Biochemist: The target is the small subunit of carbon-monoxide dehydrogenase from Pseudomonadota.

Target sequence: MTRRPITLTVNGRAETVLAEPRTHLADLLRGELLLTGTHIGCEHGVCGACTVEVDGAPARSCILHAGACEGSGIRTIEGFDADPVMAALREAFSAEHALQCGYCTPGMLVTARDIVLRLPEADEARVREELAGNLCRCTGYRGIVHAILRVLAERRAT

Starting minibinder: PHMYSDRELMYVYRRANRMVRKEGDYREARRILLMGIRHTKDENFLTVFRYLLRRAKEEIANQ

Modelled complex:
Amino acid sequence: MTRRPITLTVNGRAETVLAEPRTHLADLLRGELLLTGTHIGCEHGVCGACTVEVDGAPARSCILHAGACEGSGIRTIEGFDADPVMAALREAFSAEHALQCGYCTPGMLVTARDIVLRLPEADEARVREELAGNLCRCTGYRGIVHAILRVLAERRAT
Amino acid sequence: PHMYSDRELMYVYRRANRMVRKEGDYREARRILLMGIRHTKDENFLTVFRYLLRRAKEEIANQ
């Protein structure tokens, strides 16, 4: 057992926990930091339910080791409460009925925010291509895609 | 002075971690963290106990 203090910057705060360095980031976030908004699906990096932001880019927290993330900035769904893009996405997800059981939603929102910020000119085909790494078993993607397109259109109009 | 076993130190850590991060029981967390700090020389536990103690003290000061 090689537990040691691991310090990560999570949602803008330095957080120190006692954990093995090979603990997956998703497990550390949920089990040690008690940030349960990050969901774990396949644990093999395929479904995307565990998507968080690492140093400004989406990443699969279920396949990253906590020790390898020291010095990185982590942002989970809980860290976007004041983010206006995320607020717009949450409203659009509700309006487009993209919220079912909610299991895939935290990872999907992180991916959606990245699409909106990185690809302001994305059309439906590009949005669907970008979502390929985030599986949703509760919806057929139609509501999610429409919500993202709604936010993209709103941002172009301002 | 009697030192806490690894099992007793893990109990202090798990309890205090939950008190600070979820339950908001900062005064009790402070009490058990101080007990843990006084009963170990294990630097890994001391590091996390001191971190959680600082967090608990900050939250008490903000009440």

Structural biologist: All structures and binding effects here are predicted by computation rather than measured.

Biochemist: What do the binder changes R18V, R21Y and F45N do together?

Structural biologist: Computed binding goes down. In the parent, R21 on helix 1 forms a salt bridge with target E15, hydrogen-bonds to the target's T16 backbone and rests against its L33. Binder F45 on helix 3 covers target L18, while binder R18 only grazes target L34. The mutant has no reliable placement, so the cause stays unclear.

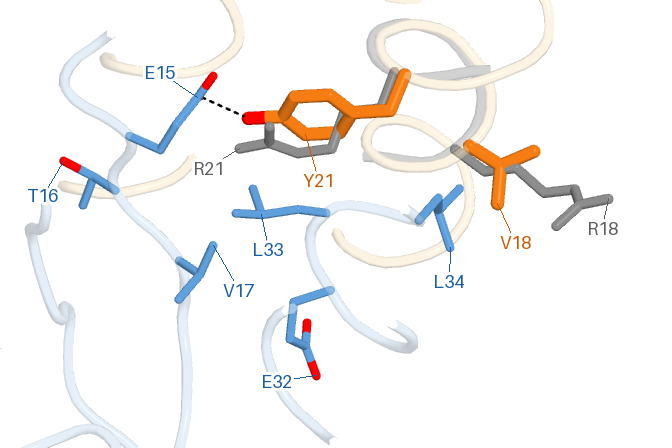
Binder R21Y and R18V, with old side chains gray, new ones orange and target residues, including E15, T16 and L34, blue. Throughout, dashed lines are the polar contacts of just the one model drawn; a bond that most other predictions lack is treated as absent in the text.

Biochemist: What about D6Q, R21Q and N44F?

Structural biologist: That mutant comes out behind in the prediction, with no dependable binding geometry. Neutral glutamines cannot reproduce the salt bridges from binder D6 and R21 to target R3 and E15. Binder N44, on helix 3, also hydrogen-bonds to the target's R3 backbone, which a phenyl ring cannot do.

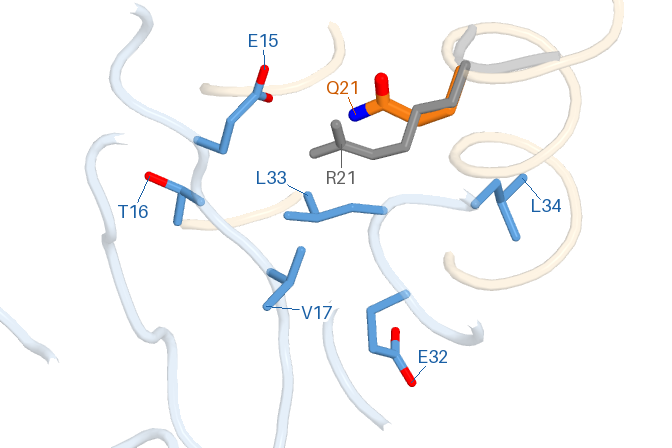
Binder R21Q, laid onto the parent's pose, near target E15, T16 and L33.

Biochemist: And D6L, R21F and V48K?

Structural biologist: Predicted binding is weaker, and the placement is uncertain. The parent's V48, on helix 3, nestles among target P5, V17 and L18. A charge in that nonpolar patch is probably costly, though the same two salt bridges are also sacrificed.

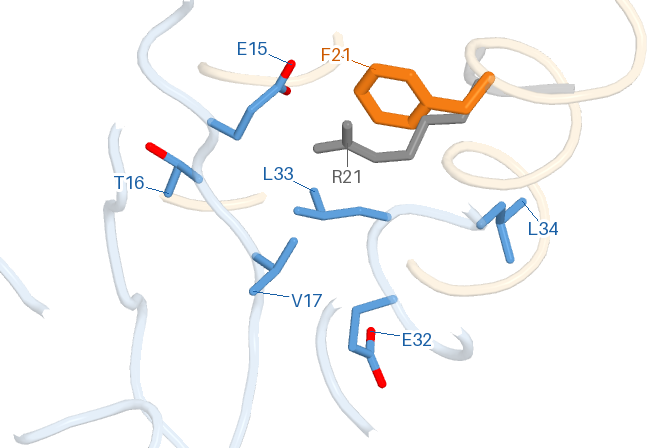
Binder R21F, superimposed on the parent's pose, beside target E15, T16 and L33.

Biochemist: How do Y13F, R21K and Y51I fare?

Structural biologist: They are disfavored by the calculation, which finds no trustworthy arrangement. Binder Y13, on helix 1, normally hydrogen-bonds to target E32 and the L18 backbone, and phenylalanine lacks its hydroxyl. Lysine keeps R21's charge with less reach, and isoleucine removes a ring lying against target E15 and T16. Any of these could matter.

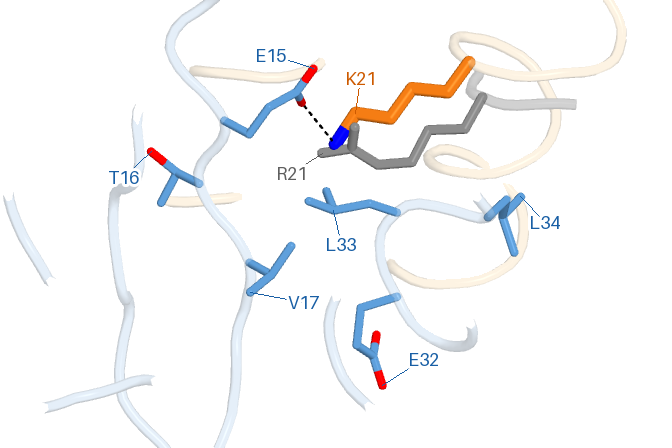
Binder R21K with target E15, T16 and L33.

Biochemist: What does R55Y do alone?

Structural biologist: Computed binding stays about level, so the parent is kept. On helix 3, binder R55 pairs with target E15 but lies against the like-charged target R13. Tyrosine keeps the R13 contact while dropping both attraction and repulsion, which may roughly cancel.

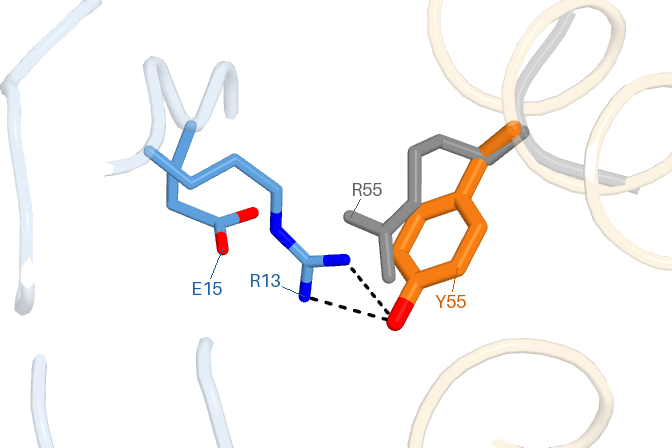
Binder R55Y beside target R13 and E15.

Biochemist: And Y51F?

Structural biologist: Predicted binding is far stronger, and this becomes the parent. The ring on helix 3 still lies against target E15 and T16, but loses its hydrogen bonds to E15 and the target's A14 backbone. Binder R55 now bonds to that backbone instead. Removing the hydroxyl plausibly makes room for the arginine to settle against the target strand.

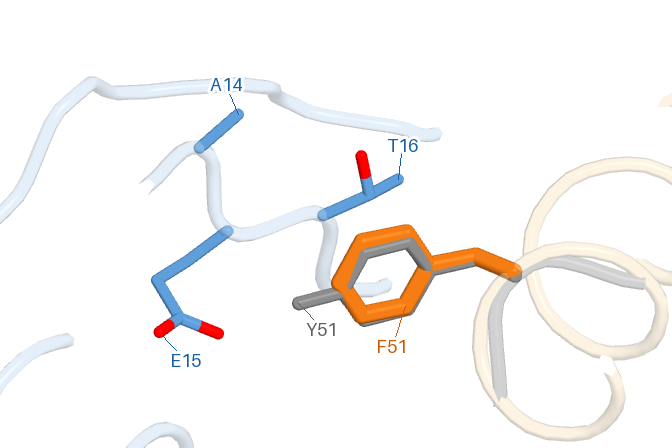
Binder Y51F against target A14, E15 and T16.

Biochemist: What happens with H39R?

Structural biologist: The prediction is essentially unchanged, and the parent stays. Neither histidine nor arginine makes a lasting target contact from this helix 2 position.

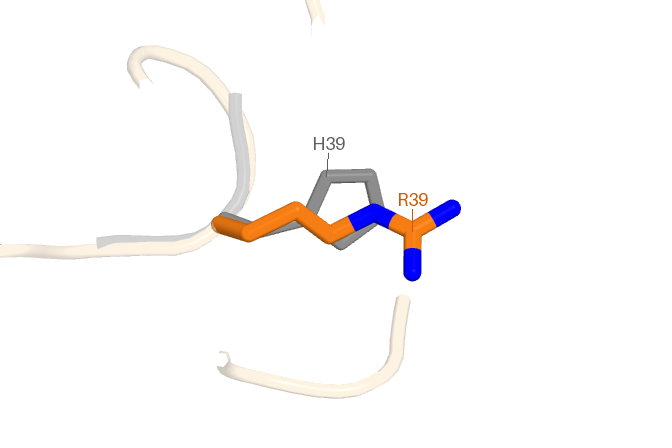
Binder H39R, with no target residue close enough to draw.

Biochemist: How about R18M, N44K and F51N?

Structural biologist: Computed binding goes down sharply, leaving no convincing placement. Binder N44 sits against target R4 and P5 and bonds to the R3 backbone, so lysine there may be repelled by the arginines. Asparagine also removes binder F51's broad contact with target E15 and T16, whereas binder R18 has little contact to lose.

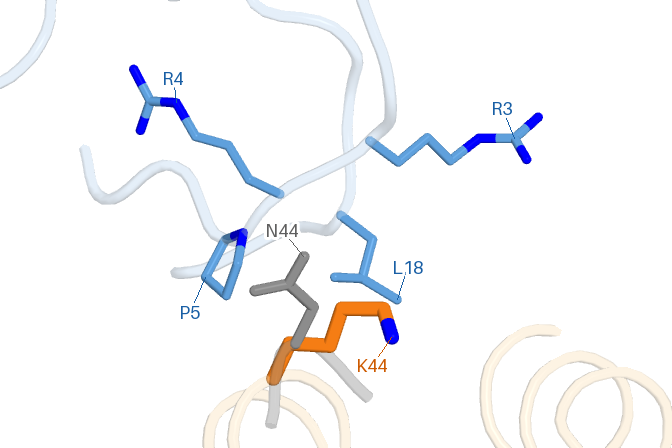
Binder N44K near target R3, R4 and P5.

Biochemist: What do H2R, L34K and H39R give?

Structural biologist: This mutant comes out ahead in the prediction and becomes the parent. Binder position 2 is in a loop, 34 and 39 are on helix 2, and none steadily touches the target before or after. Elsewhere, binder R14 regains a salt bridge to target E32 seen in the starting design. The contacts don't explain how these changes produce that.

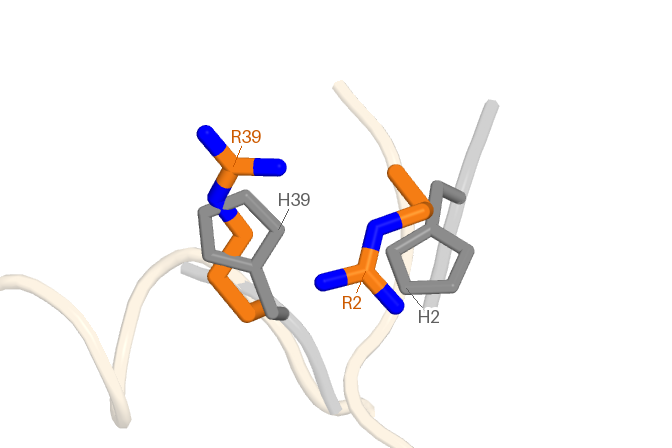
Binder H2R and H39R, with no target residue within drawing range.

Biochemist: And Y13Q, F45L and E59D?

Structural biologist: They are strongly disfavored by the calculation. Binder Y13 and F45 both lean on target L18. Glutamine loses that contact and the tyrosine's hydrogen bonds, leucine only brushes L18, and binder V48 loses target V17. Binder D59 gains a salt bridge to target R13, apparently too little to compensate.

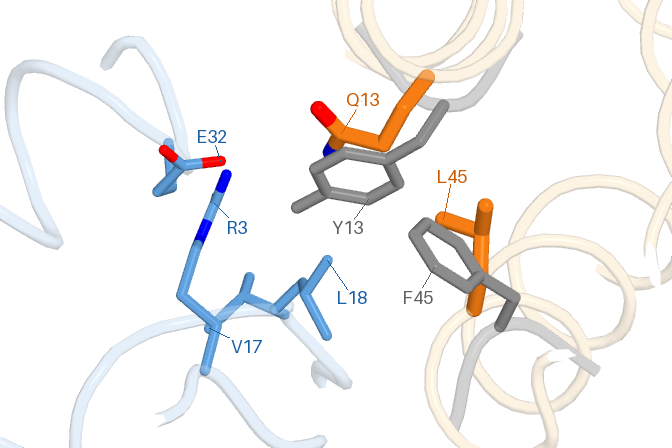
Binder Y13Q and F45L with target R3, V17, L18 and E32.

Biochemist: What about R14K, M35R and K57E?

Structural biologist: Computed binding goes up, and all three are carried forward. On helix 1, binder K14 keeps the salt bridge to target E32 without the arginine's close approach to target R3. Less repulsion is a reasonable explanation, but it isn't isolated from the changes at binder 35 and 57, neither of which makes steady target contact.

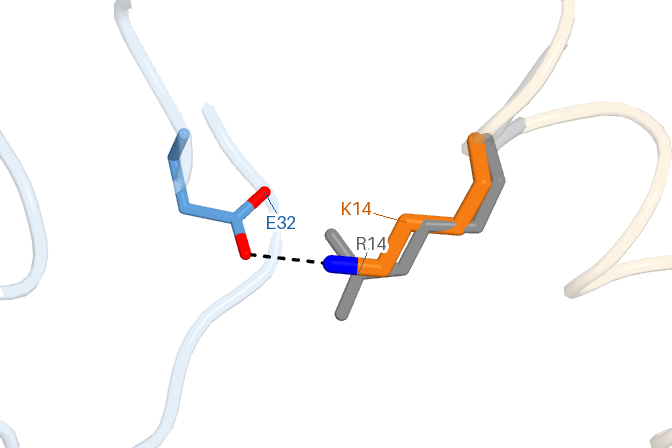
Binder R14K beside target E32.

Biochemist: How do Y13W, K14L and R55A compare?

Structural biologist: Predicted binding is much weaker. Tryptophan touches target V17 and L18 but makes neither of the tyrosine's hydrogen bonds. Leucine gives up the salt bridge to target E32, and alanine loses target R13, A14 and E15. Binder R21's bond to the target T16 backbone also disappears. Nonpolar contact seems a poor substitute for this polar network.

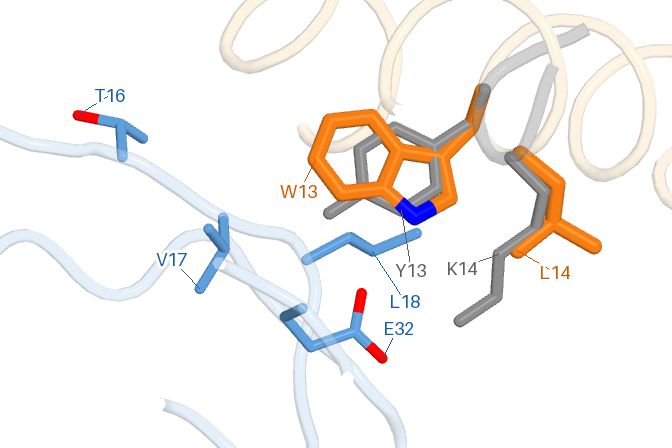
Binder Y13W and K14L near target V17, L18 and E32.

Biochemist: What does N44D do?

Structural biologist: It roughly ties with the parent in the prediction and isn't adopted. Aspartate keeps contact with target P5 but loses target R4 and the R3 backbone bond. Those contacts may be dispensable, or a negative charge near two arginines may offset their loss.

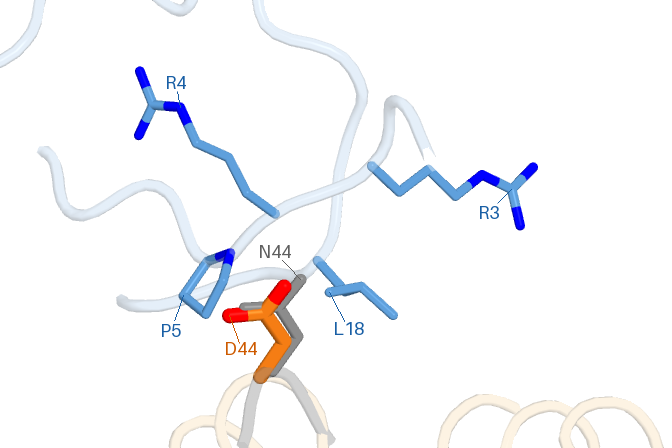
Binder N44D with target R3, R4 and P5.

Biochemist: And Y13S, F45L and T47S?

Structural biologist: That mutant comes out far behind in the prediction. Binder S13 has no stable contact, L45 scarcely reaches target L18, and S47 only skims target P5, where threonine sat snugly. Binder M10 and V48 also lose target R3 and V17, respectively. The smaller side chains appear to loosen the interface broadly.

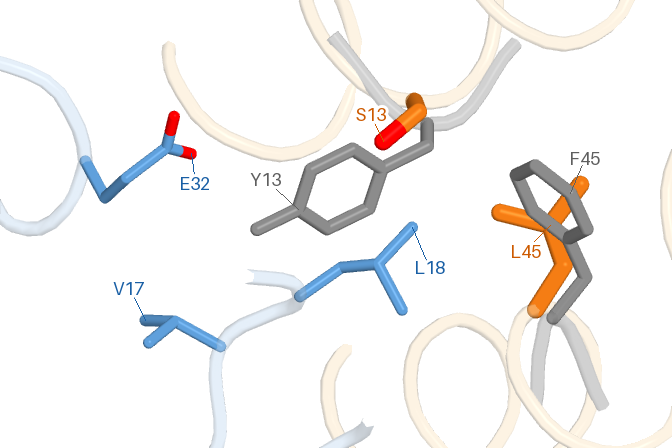
Binder Y13S and F45L near target V17, L18 and E32.

Biochemist: What about V48S alone?

Structural biologist: Computed binding goes down. Valine fills the space among target P5, V17 and L18, whereas the small, polar serine just grazes P5 and L18. Hydrogen bonds from binder Y13 to target E32 and binder R21 to target T16 vanish, although binder E59 gains a salt bridge to target R13. Valine's fit probably helps hold those hydrogen bonds in register.

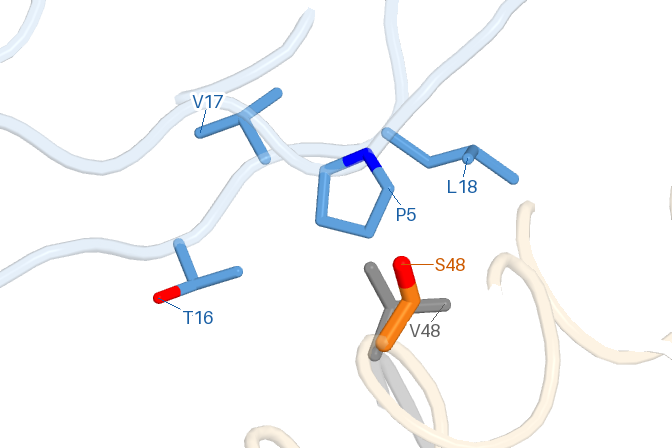
Binder V48S among target P5, T16, V17 and L18.

Biochemist: How do Y13E, R18K and T47V turn out?

Structural biologist: The calculation heavily disfavors them. Glutamate still touches target L18 and pairs with target R3, but puts a negative charge beside target E32, the tyrosine's former partner. Binder M10 and V48 again lose target R3 and V17. The other two changes preserve their contacts, making repulsion a likely, though unproven, cause.

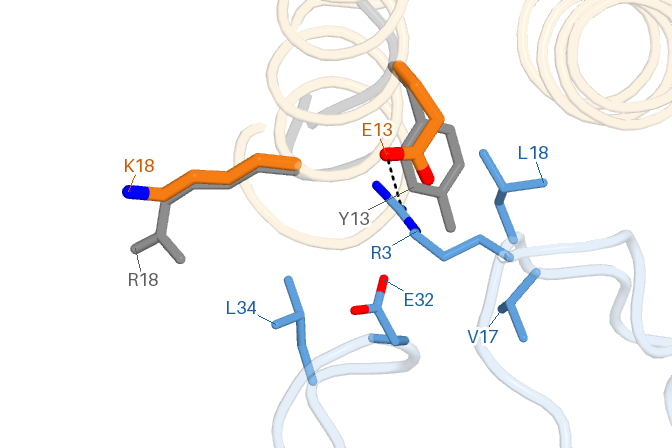
Binder Y13E and R18K with target R3, L18, E32 and L34.

Biochemist: And K14R, K22I and T47W?

Structural biologist: Predicted binding is far weaker. Arginine keeps the bridge to target E32 but again approaches target R3. Binder positions 22 and 47 still meet target L34 and P5, respectively, while binder F51 loses its contact with target A14. Repulsion or tryptophan's bulk could be responsible.

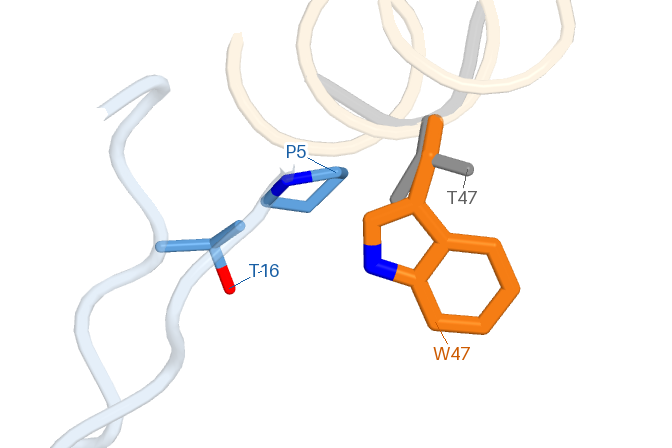
Binder T47W beside target P5 and T16.

Biochemist: What does F51Y do in this parent?

Structural biologist: It comes out behind in the prediction. The hydroxyl again bonds to target E15 and the A14 backbone, and binder R55 loses its own bond to A14. This supports the idea that the two side chains compete for that site.

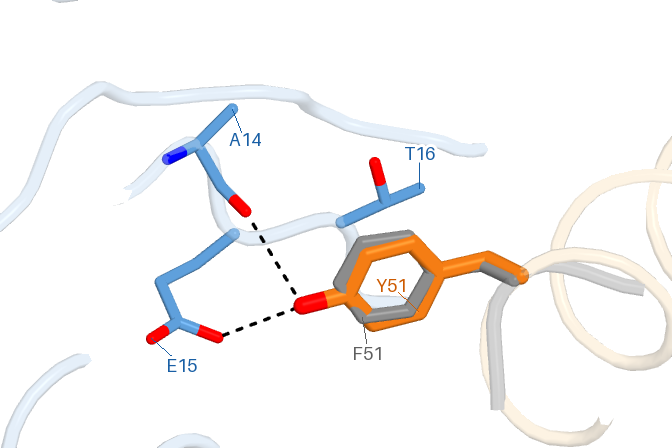
Binder F51Y against target A14, E15 and T16.

Biochemist: And R55N?

Structural biologist: Computed binding goes down. Asparagine loses the salt bridge to target E15 and the A14 backbone bond, and hardly reaches target R13. Since tyrosine kept the R13 contact and tied in an earlier parent, reach may matter as well as charge.

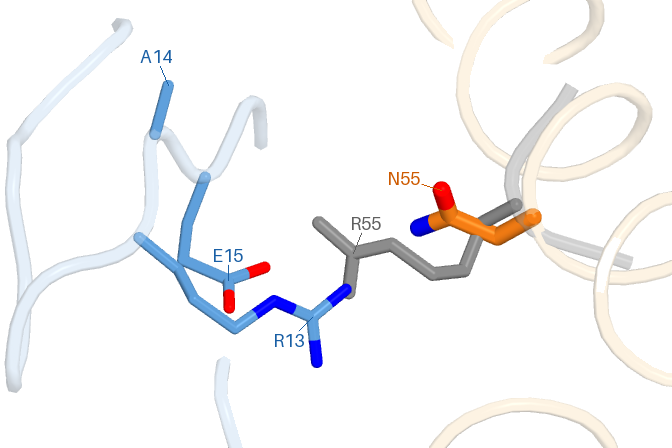
Binder R55N near target R13, A14 and E15.

Biochemist: Which design is best overall?

Structural biologist: The current parent, carrying H2R, R14K, L34K, M35R, H39R, Y51F and K57E. Its predicted binding is far stronger than the starting design's, and its interface is modelled with confidence.

Final sequence: PRMYSDRELMYVYKRANRMVRKEGDYREARRILKRGIRRTKDENFLTVFRFLLRRAEEEIANQ

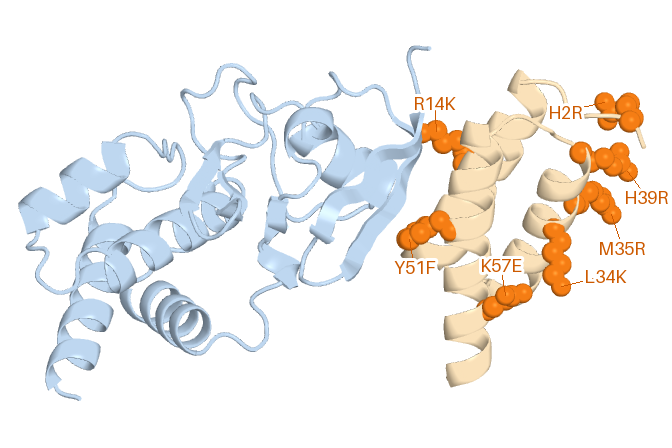
The final complex, with the target pale blue, the binder pale orange and side chains differing from the start as orange spheres.

Biochemist: So what does this target want from a binder?

Structural biologist: The predictions favor a nonpolar center ringed by polar contacts, presented by helices 1 and 3. Binder V48 fits the target's P5, V17 and L18 patch, flanked by binder F45 and T47. Position 51 favors an aromatic ring without a hydroxyl, beside a long side chain such as R55 that reaches the target's A14 backbone and E15. Single changes support the choices at 48, 51 and 55.

On helix 1, the favored designs keep Y13 for its ring and hydrogen bonds, K14 facing target E32, and R21 facing target E15 and T16, though that evidence comes from combined changes. The predictions argue against polar residues at binder 48 and shortening 55. Less directly, they also disfavor replacing Y13 or R21, shrinking F45, adding bulk at 47 and crowding positive charge against target R3 and R4.